Side-chain replacements in a minibinder against ribosomal protein uL13

Target, large ribosomal subunit protein uL13 from the Terrabacteria group: MKTYVAKPREITREWFVVDAAGKPIGRVATRVAAILRGKHKPIFTPNIDTGDHVIIVNAEKVVLTGNKAEEPIYRHSGYPGGLKTTTRGRILETQPAKLMERAVRGMLPHNKLGAQMIQKLKVYAGPDHPHAAQMPKPLEIEA

Starting binder, 67 residues: DIRETINTIITLIENIRSLRRYLRRLERSGDDSRRTRREIRDTREYIEDLTFILEDAIDELIELLNQ

The two are predicted to dock like this:
Amino acid sequence: MKTYVAKPREITREWFVVDAAGKPIGRVATRVAAILRGKHKPIFTPNIDTGDHVIIVNAEKVVLTGNKAEEPIYRHSGYPGGLKTTTRGRILETQPAKLMERAVRGMLPHNKLGAQMIQKLKVYAGPDHPHAAQMPKPLEIEA
Amino acid sequence: DIRETINTIITLIENIRSLRRYLRRLERSGDDSRRTRREIRDTREYIEDLTFILEDAIDELIELLNQ
Repeated sequence: MKTYVAKPREITREWFVVDAAGKPIGRVATRVAAILRGKHKPIFTPNIDTGDHVIIVNAEKVVLTGNKAEEPIYRHSGYPGGLKTTTRGRILETQPAKLMERAVRGMLPHNKLGAQMIQKLKVYAGPDHPHAAQMPKPLEIEA
Repeated sequence: DIRETINTIITLIENIRSLRRYLRRLERSGDDSRRTRREIRDTREYIEDLTFILEDAIDELIELLNQ
């Protein structure tokens, strides 16, 4: 079978929207990272960004598996008189979009190409996003 | 799938190792500026968050293998 090798200017990019509600954070991030890299496309080439745009909504409703939500975390900065503990569940409650973005970024190459890929990701804590004009296609995450 | 989860775990491990090397360089630089102190804190937090995500991915792999 003759293989077509994509040129950078021939790449078309689609928009997808992913509802993270009720899904494990790792499962969502894995699927989204694959789409940002373009691994779902027949023209995928490891050294070229062939990926698509992804919108994640409802990041605040993503699930932490096992008992990890209750594991203690120590964050110390300018706290006089003692150490304050928190949990992964509390971090998710207060910073859901940041945590989701870090999860996806951690699954991309940490280089110039990966930095380009992550720019195609938009993460929203709640159900709404401002990208209706892009006509994003829904993408289902299997739990 | 199982293969995708394994690839994700490998990528997370590689990225955590890279971040740990970067953190070590920052800590050894002797630069005590506010910018560098913030970068150290942010990098530590990022490593912690990725370690958590790695643990979650490993649990997912175990669940898939038990199906």

The binder meets the target with two helices. Helix 1 lies against target T30 and the stretch from G106 to H110. Helix 2 runs past the target's R75, R88 and R102, over its I25, L64 and A103, and on to its T65, K68 and R27. The site thus combines many basic side chains with hydrophobic patches and accessible backbone. All structures and outcomes are computed, with the effect of each replacement inferred from a predicted complex rather than measured. Each trial modifies the parent, meaning the best design up to that point, and is compared with it.

Trial 1, N7D+E60D, is expected to give a stronger binder. In helix 1, N7 only grazes target K39, whereas D7 forms a salt bridge with it. In helix 2, the shorter D60 keeps the salt bridge to target R27 and also packs against that residue. Both acids suit their basic neighbors, although their contributions cannot be separated. This design becomes the parent.

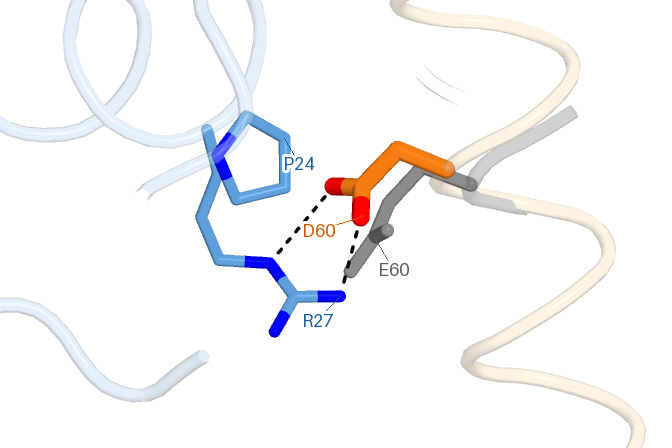
E60D near target P24 and R27, with the old side chain in gray, the new one in orange and target residues in blue. Throughout, dashed lines are the polar contacts of just the one model drawn; the discussion ignores those that don't recur across predictions.

Trial 2 makes L19I, which the calculation disfavors. L19 in helix 1 brushes target H110, while I19 has no persistent contact. Binder E4, T8 and E45 also lose packing on target A34, T30 and R75, respectively. Branching closer to the backbone may subtly alter how the helices sit, since the faint local contact explains little. The parent is retained.

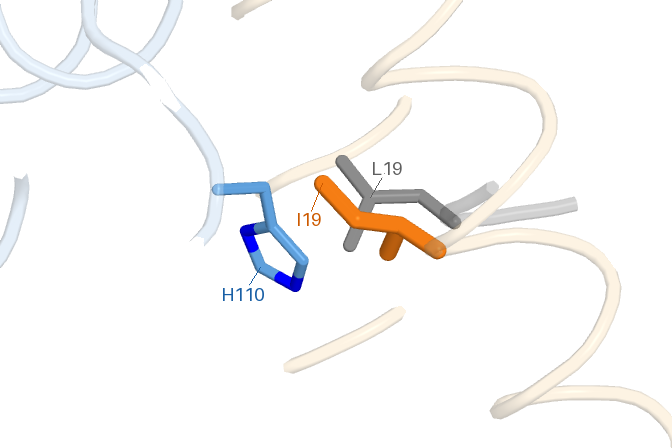
L19I beside target H110.

In trial 3, E55K leaves predicted binding about the same. E55 in helix 2 forms a salt bridge with target R88 but lies close to the like-charged target E71. K55 has neither interaction and only skims target K68. The lost attraction and the relieved repulsion may roughly cancel, and the replacement is not kept.

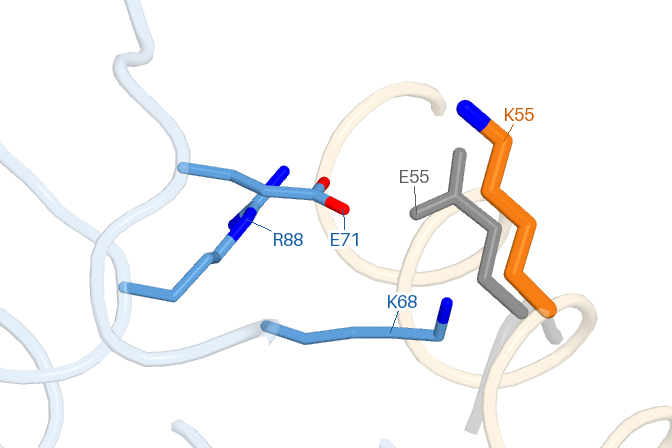
E55K with target K68, E71 and R88.

Trial 4 introduces D42E+Y46M and yields a poorer predicted binder. In helix 2, the marginal contact of D42 with target R102 disappears. Y46 packs against target R102 and H110, whereas M46 lies against R105 instead. The whole binder shifts, breaking the salt bridge from its D7 to target K39. The broad tyrosine ring may help hold the orientation, but its removal is not tested alone. Neither replacement is kept.

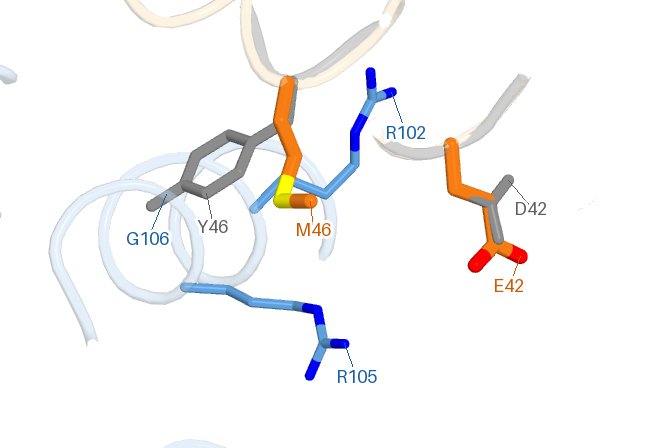
Y46M and D42E near target R102, R105 and G106, with the old binder superposed on the new pose.

With D56E in trial 5, the design is more likely to bind, by the model. D56 in helix 2 hydrogen-bonds to target T65 and to the backbone of G26 and T65. E56 gives up the G26 bond but keeps those to T65, packs on target I25, L64 and T65, and forms a salt bridge with K68. Binder D49 gains a salt bridge to target R88 as E55 loses its own. The extra methylene probably lets the side chain cover hydrophobic surface while its tip still finds polar partners. This design becomes the parent.

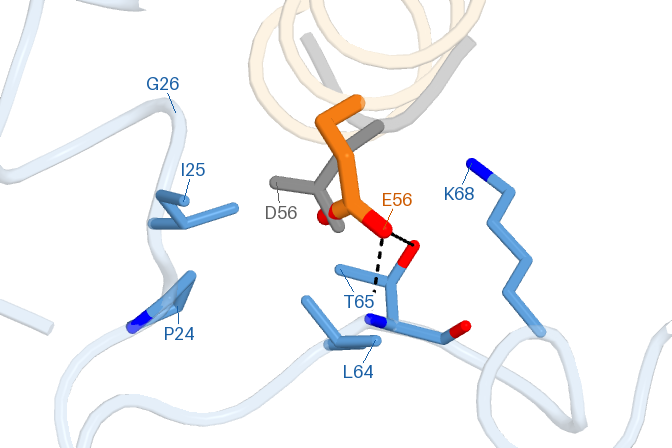
D56E among target I25, G26, L64, T65 and K68.

Trial 6, L12M+E48L, is expected to weaken binding. L12 in helix 1 rests on target G106 and M107, but M12 retains only M107. In helix 2, L48 preserves the backbone hydrogen bond to target R88 yet cannot replace the salt bridge from E48 to target R75. Looser packing, lost charge pairing or both could be responsible. The parent stands.

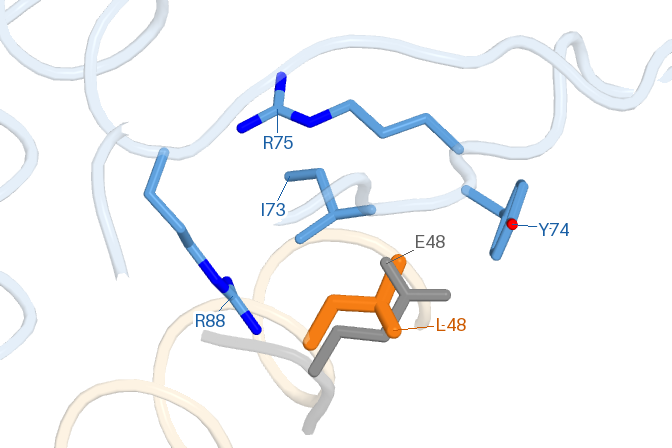
E48L near target I73, Y74, R75 and R88.

Trial 7 tests E45Q+Y46R, which the calculation strongly disfavors. Q45 still packs on target R75, but a hydrogen bond replaces the salt bridge. R46 hydrogen-bonds to target H110 and loses the tyrosine's packing on R102 and H110. Binder E48 and D49 lose their salt bridges to R75 as well. Removing an acid and adding a base in this part of helix 2 probably clashes with the arginine-rich surface opposite. The pair is discarded.

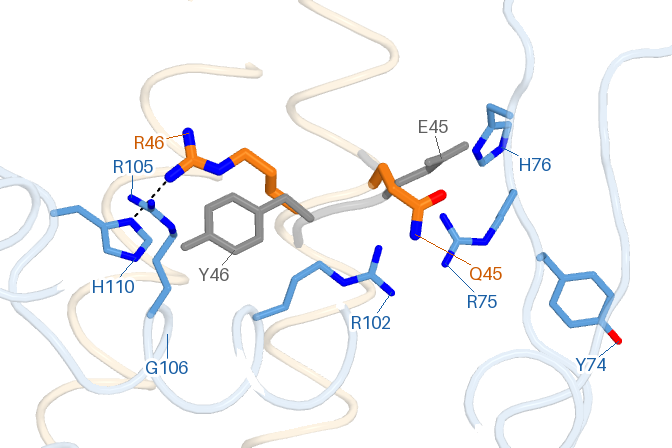
E45Q and Y46R with target R75, R102, R105 and H110.

In trial 8, N15H+D59Q gives a much poorer predicted binder. The amide of N15 in helix 1 hydrogen-bonds to target H110 and to the backbone of G106 and L108. H15 keeps the H110 bond and packs on G106, but makes neither backbone bond, perhaps because the ring fits less precisely. In helix 2, Q59 still touches target T65 but lacks the aspartate's hydrogen bond to it and its salt bridge to target K68. Both helices lose polar anchors, and the parent is unchanged.

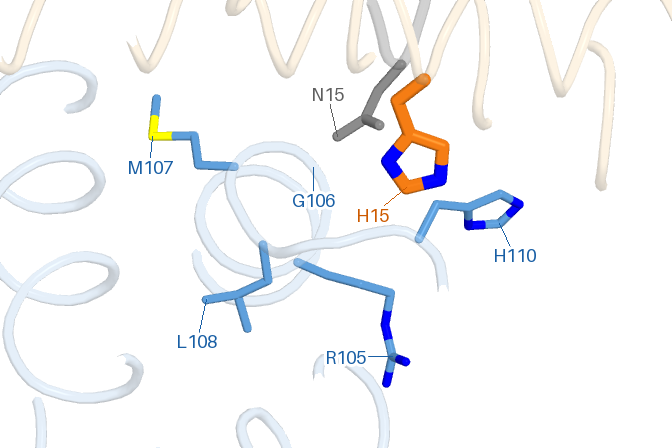
N15H against target G106, M107, L108 and H110.

Trial 9 makes E56Q, and the design is about as likely to bind as before, by the model. Q56 keeps the hydrogen bonds to target T65 and the packing on target I25 and L64, although binder positions 56 and 59 both lose their salt bridges to target K68. Reach and hydrogen bonding therefore seem to matter more than charge at position 56. The parent keeps E56.

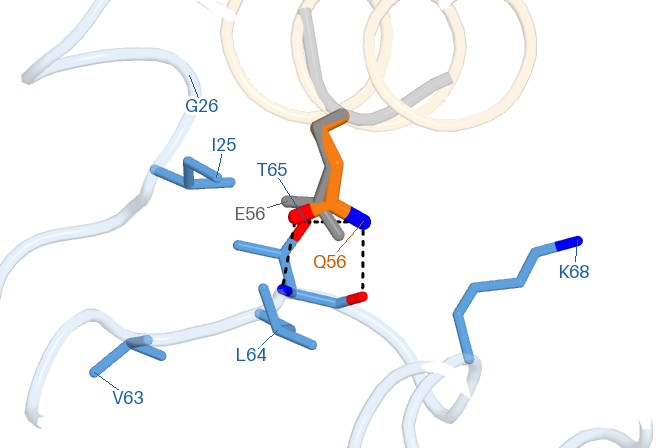
E56Q among target I25, L64, T65 and K68.

Trial 10, F52A+D60E, is expected to produce a far weaker binder. F52, midway along helix 2, packs against target L64, K68 and R88, of which A52 reaches only R88. E60 keeps the salt bridge to target R27 but loses the aspartate's packing on G26 and its hydrogen bond to the R27 backbone. Removing the ring plausibly leaves a gap, though the longer acid may share the cost. Neither change is carried forward.

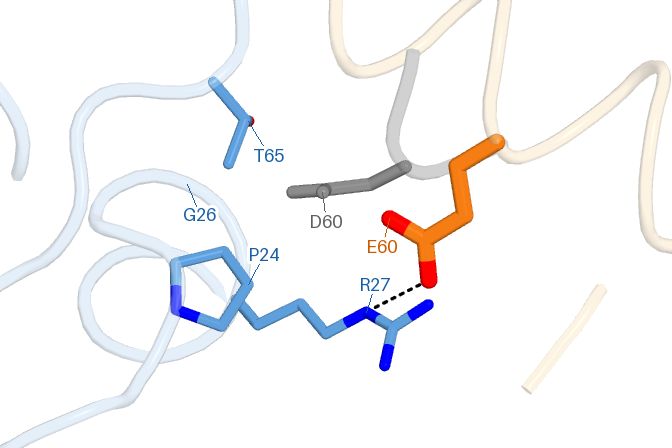
D60E near target P24, G26, R27 and T65.

In trial 11, D59N is disfavored by the calculation. D59 packs on and hydrogen-bonds to target T65 and forms a salt bridge with K68, whereas the similarly sized N59 merely grazes target G66. Binder E56 also loses its bridge to K68. Because the K68 bridges disappear without clear cost in trial 9, the carboxylate's hold on T65 may be the more important loss. D59 is retained.

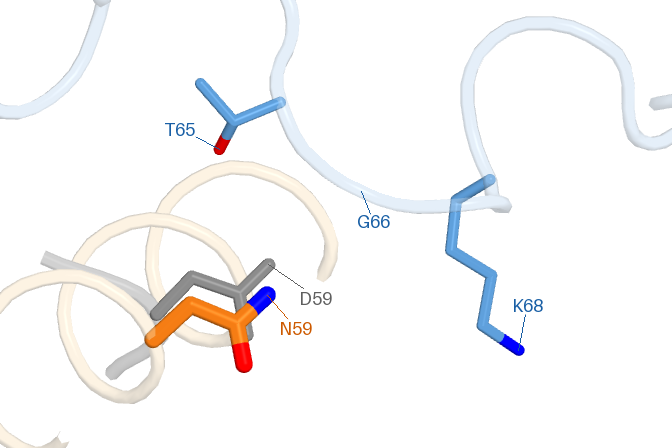
D59N with target T65, G66 and K68.

With D49L+D59A in trial 12, the design is much less likely to bind, by the model. L49 keeps the packing on target L99 and R102 but gives up the salt bridges to R75, R88 and R102. A59 has no lasting contact with the target. Helix 2 thus loses acids at separate basic patches, and this trial cannot apportion the effect between them. The parent stands.

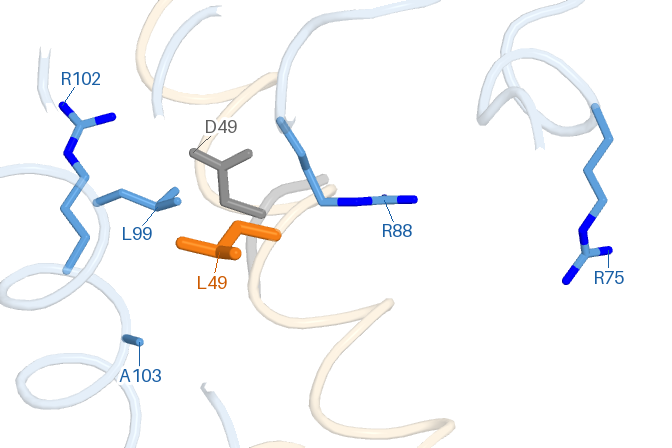
D49L facing target R75, R88, L99 and R102.

Trial 13 combines D49E+E55Y and gives a markedly poorer predicted binder. The longer E49 packs on target I91 and R102, keeping the salt bridge to R102 but not those to R75 and R88. Binder E45 and E48 also lose their bridges to R75. Y55 makes no consistent contact, where E55 had a backbone hydrogen bond with target K68. Preserving charge at position 49 does not appear sufficient to preserve the network, though the tyrosine may contribute. The pair is dropped.

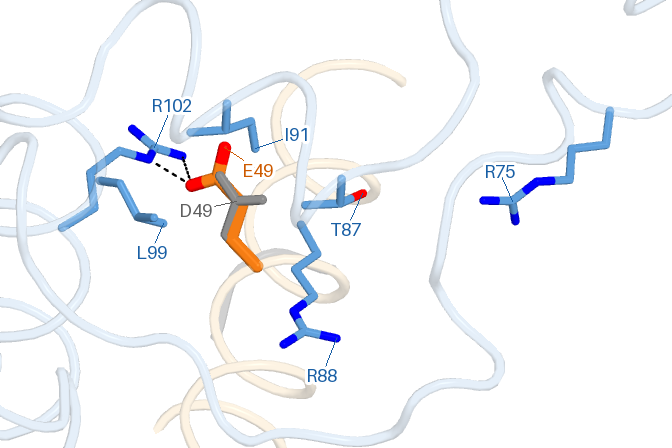
D49E with target R75, R88, I91 and R102.

Trial 14 makes T8A+E55R, which the calculation favors. In helix 1, A8 keeps the threonine's contact with target M107 and adds T30, suggesting that a small, helix-favoring residue sits comfortably here. R55 trades the backbone hydrogen bond with target K68 for packing against that residue, despite their like charges, and forms a salt bridge with target E71. Arginine may bridge to this acid more readily than the lysine of trial 3, but neither replacement is isolated. This design becomes the parent.

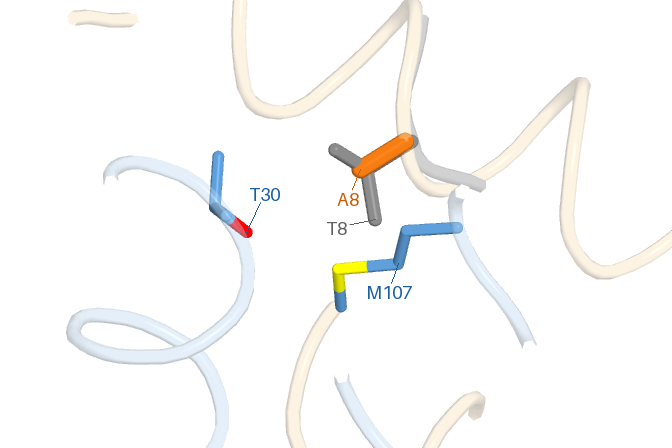
T8A against target T30 and M107.

In trial 15, R55K+D60M is expected to bind more weakly. K55 loses the salt bridge to target E71 and has only a glancing contact with K68. M60 packs on target G26, R27 and T30 but lacks the aspartate's hydrogen bond to the R27 backbone, and binder D59 loses its bond to target T65. The added nonpolar contact apparently fails to offset the polar losses. The parent is retained.

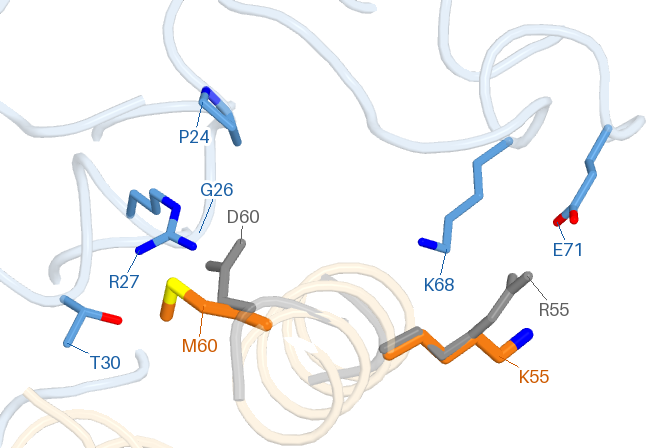
D60M and R55K with target G26, R27, T30, K68 and E71.

Trial 16, D49L+L64Q, makes no clear difference to predicted binding. L49 again forfeits the salt bridges to target R75, R88 and R102, while packing on L99 and R102. Near the end of helix 2, binder Q64 loses the leucine's contact with target R27. Elsewhere, binder Y46 gains hydrogen bonds to the backbone of target R102 and G106, and binder T11 gains one to target R37. These may compensate, although the Y46 bonds also appear in trial 12. D49 is thus replaceable in this setting, which hints that D59A matters in that earlier trial. The parent is unchanged.

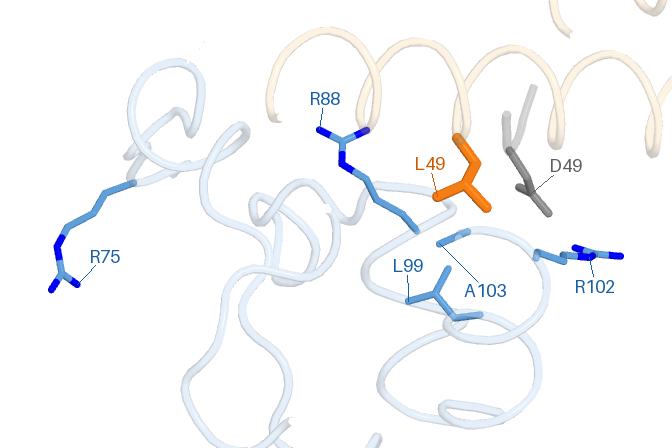
D49L near target R75, R88, L99, R102 and A103.

With N15T+F52W, trial 17 yields a poorer predicted binder. T15 retains hydrogen bonds to target H110 and the G106 backbone but misses the L108 backbone. W52 keeps target L64 and R88 and reaches I25 and L99, while losing K68, as does binder R55. The shorter polar residue, the bulkier ring or both may fit less well. Neither is kept.

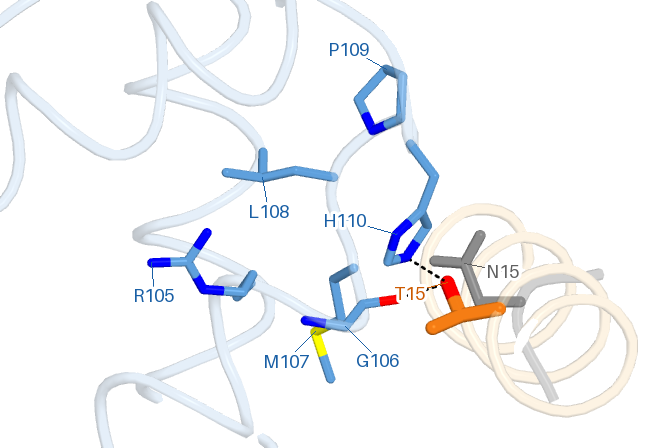
N15T against target G106, M107, L108 and H110.

Trial 18 tests D49T+D60Q and is strongly disfavored by the calculation. T49 packs on target R102 but forms no salt bridges, and binder E45 and E48 lose theirs to target R75. Q60 touches target R27 without the backbone hydrogen bond or the packing on G26. Similar salt-bridge losses are tolerated in trial 16, so the difference may lie in threonine's smaller hydrophobic surface or in the change at position 60. The parent stands.

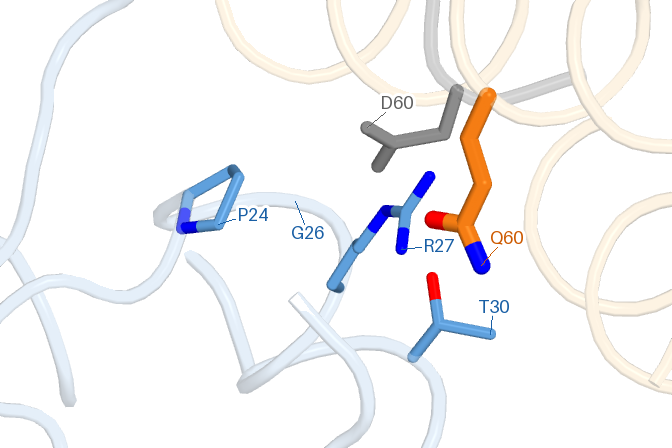
D60Q near target P24, G26, R27 and T30.

The best design overall comes from trial 14 and carries N7D+T8A+E55R+D56E+E60D. It is expected to be a far stronger binder than the starting design, and its interface is predicted with confidence.

Final binder: DIRETIDAIITLIENIRSLRRYLRRLERSGDDSRRTRREIRDTREYIEDLTFILREAIDDLIELLNQ

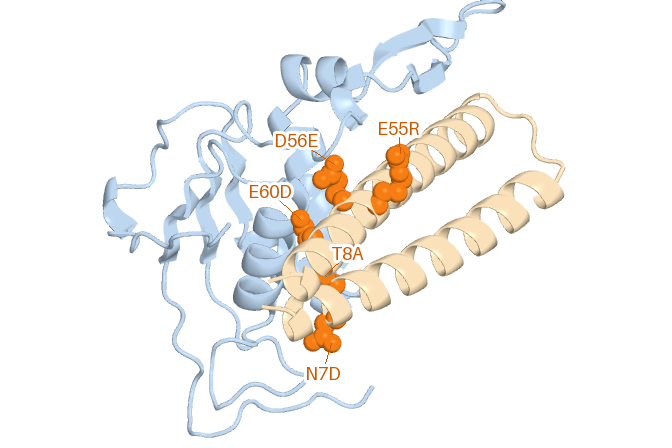
The final complex, with the target in pale blue, the binder in pale orange and side chains that differ from the start as orange spheres.

Against this target, the predictions favor a largely acidic binding face with closely fitted packing. The clearest evidence comes from single replacements. Binder position 56 is best served by glutamate or glutamine, long enough to cover target I25 and L64 while hydrogen-bonding to T65. Position 59 prefers aspartate to asparagine beside target T65 and K68, and position 19 prefers leucine to isoleucine.

The remaining preferences rest mainly on paired replacements and are less certain. In helix 1, the predictions favor D7 opposite target K39, a small A8 and a hydrophobic L12 around target M107, and N15 bonded to the backbone of target G106 and L108. In helix 2, they favor acids at positions 45, 48 and 49 facing the target's arginines, although leucine at 49 is tolerated in one combination. They also favor Y46 against target R102 and H110, F52 against target L64, K68 and R88, R55 within reach of target E71, and a short D60 at target G26 and R27. The changes to avoid, by the model, are adding positive charge opposite the arginines, neutralizing D59, replacing the aromatic residues at 46 and 52, and giving up hydrogen bonds to the target backbone at 15 and 60.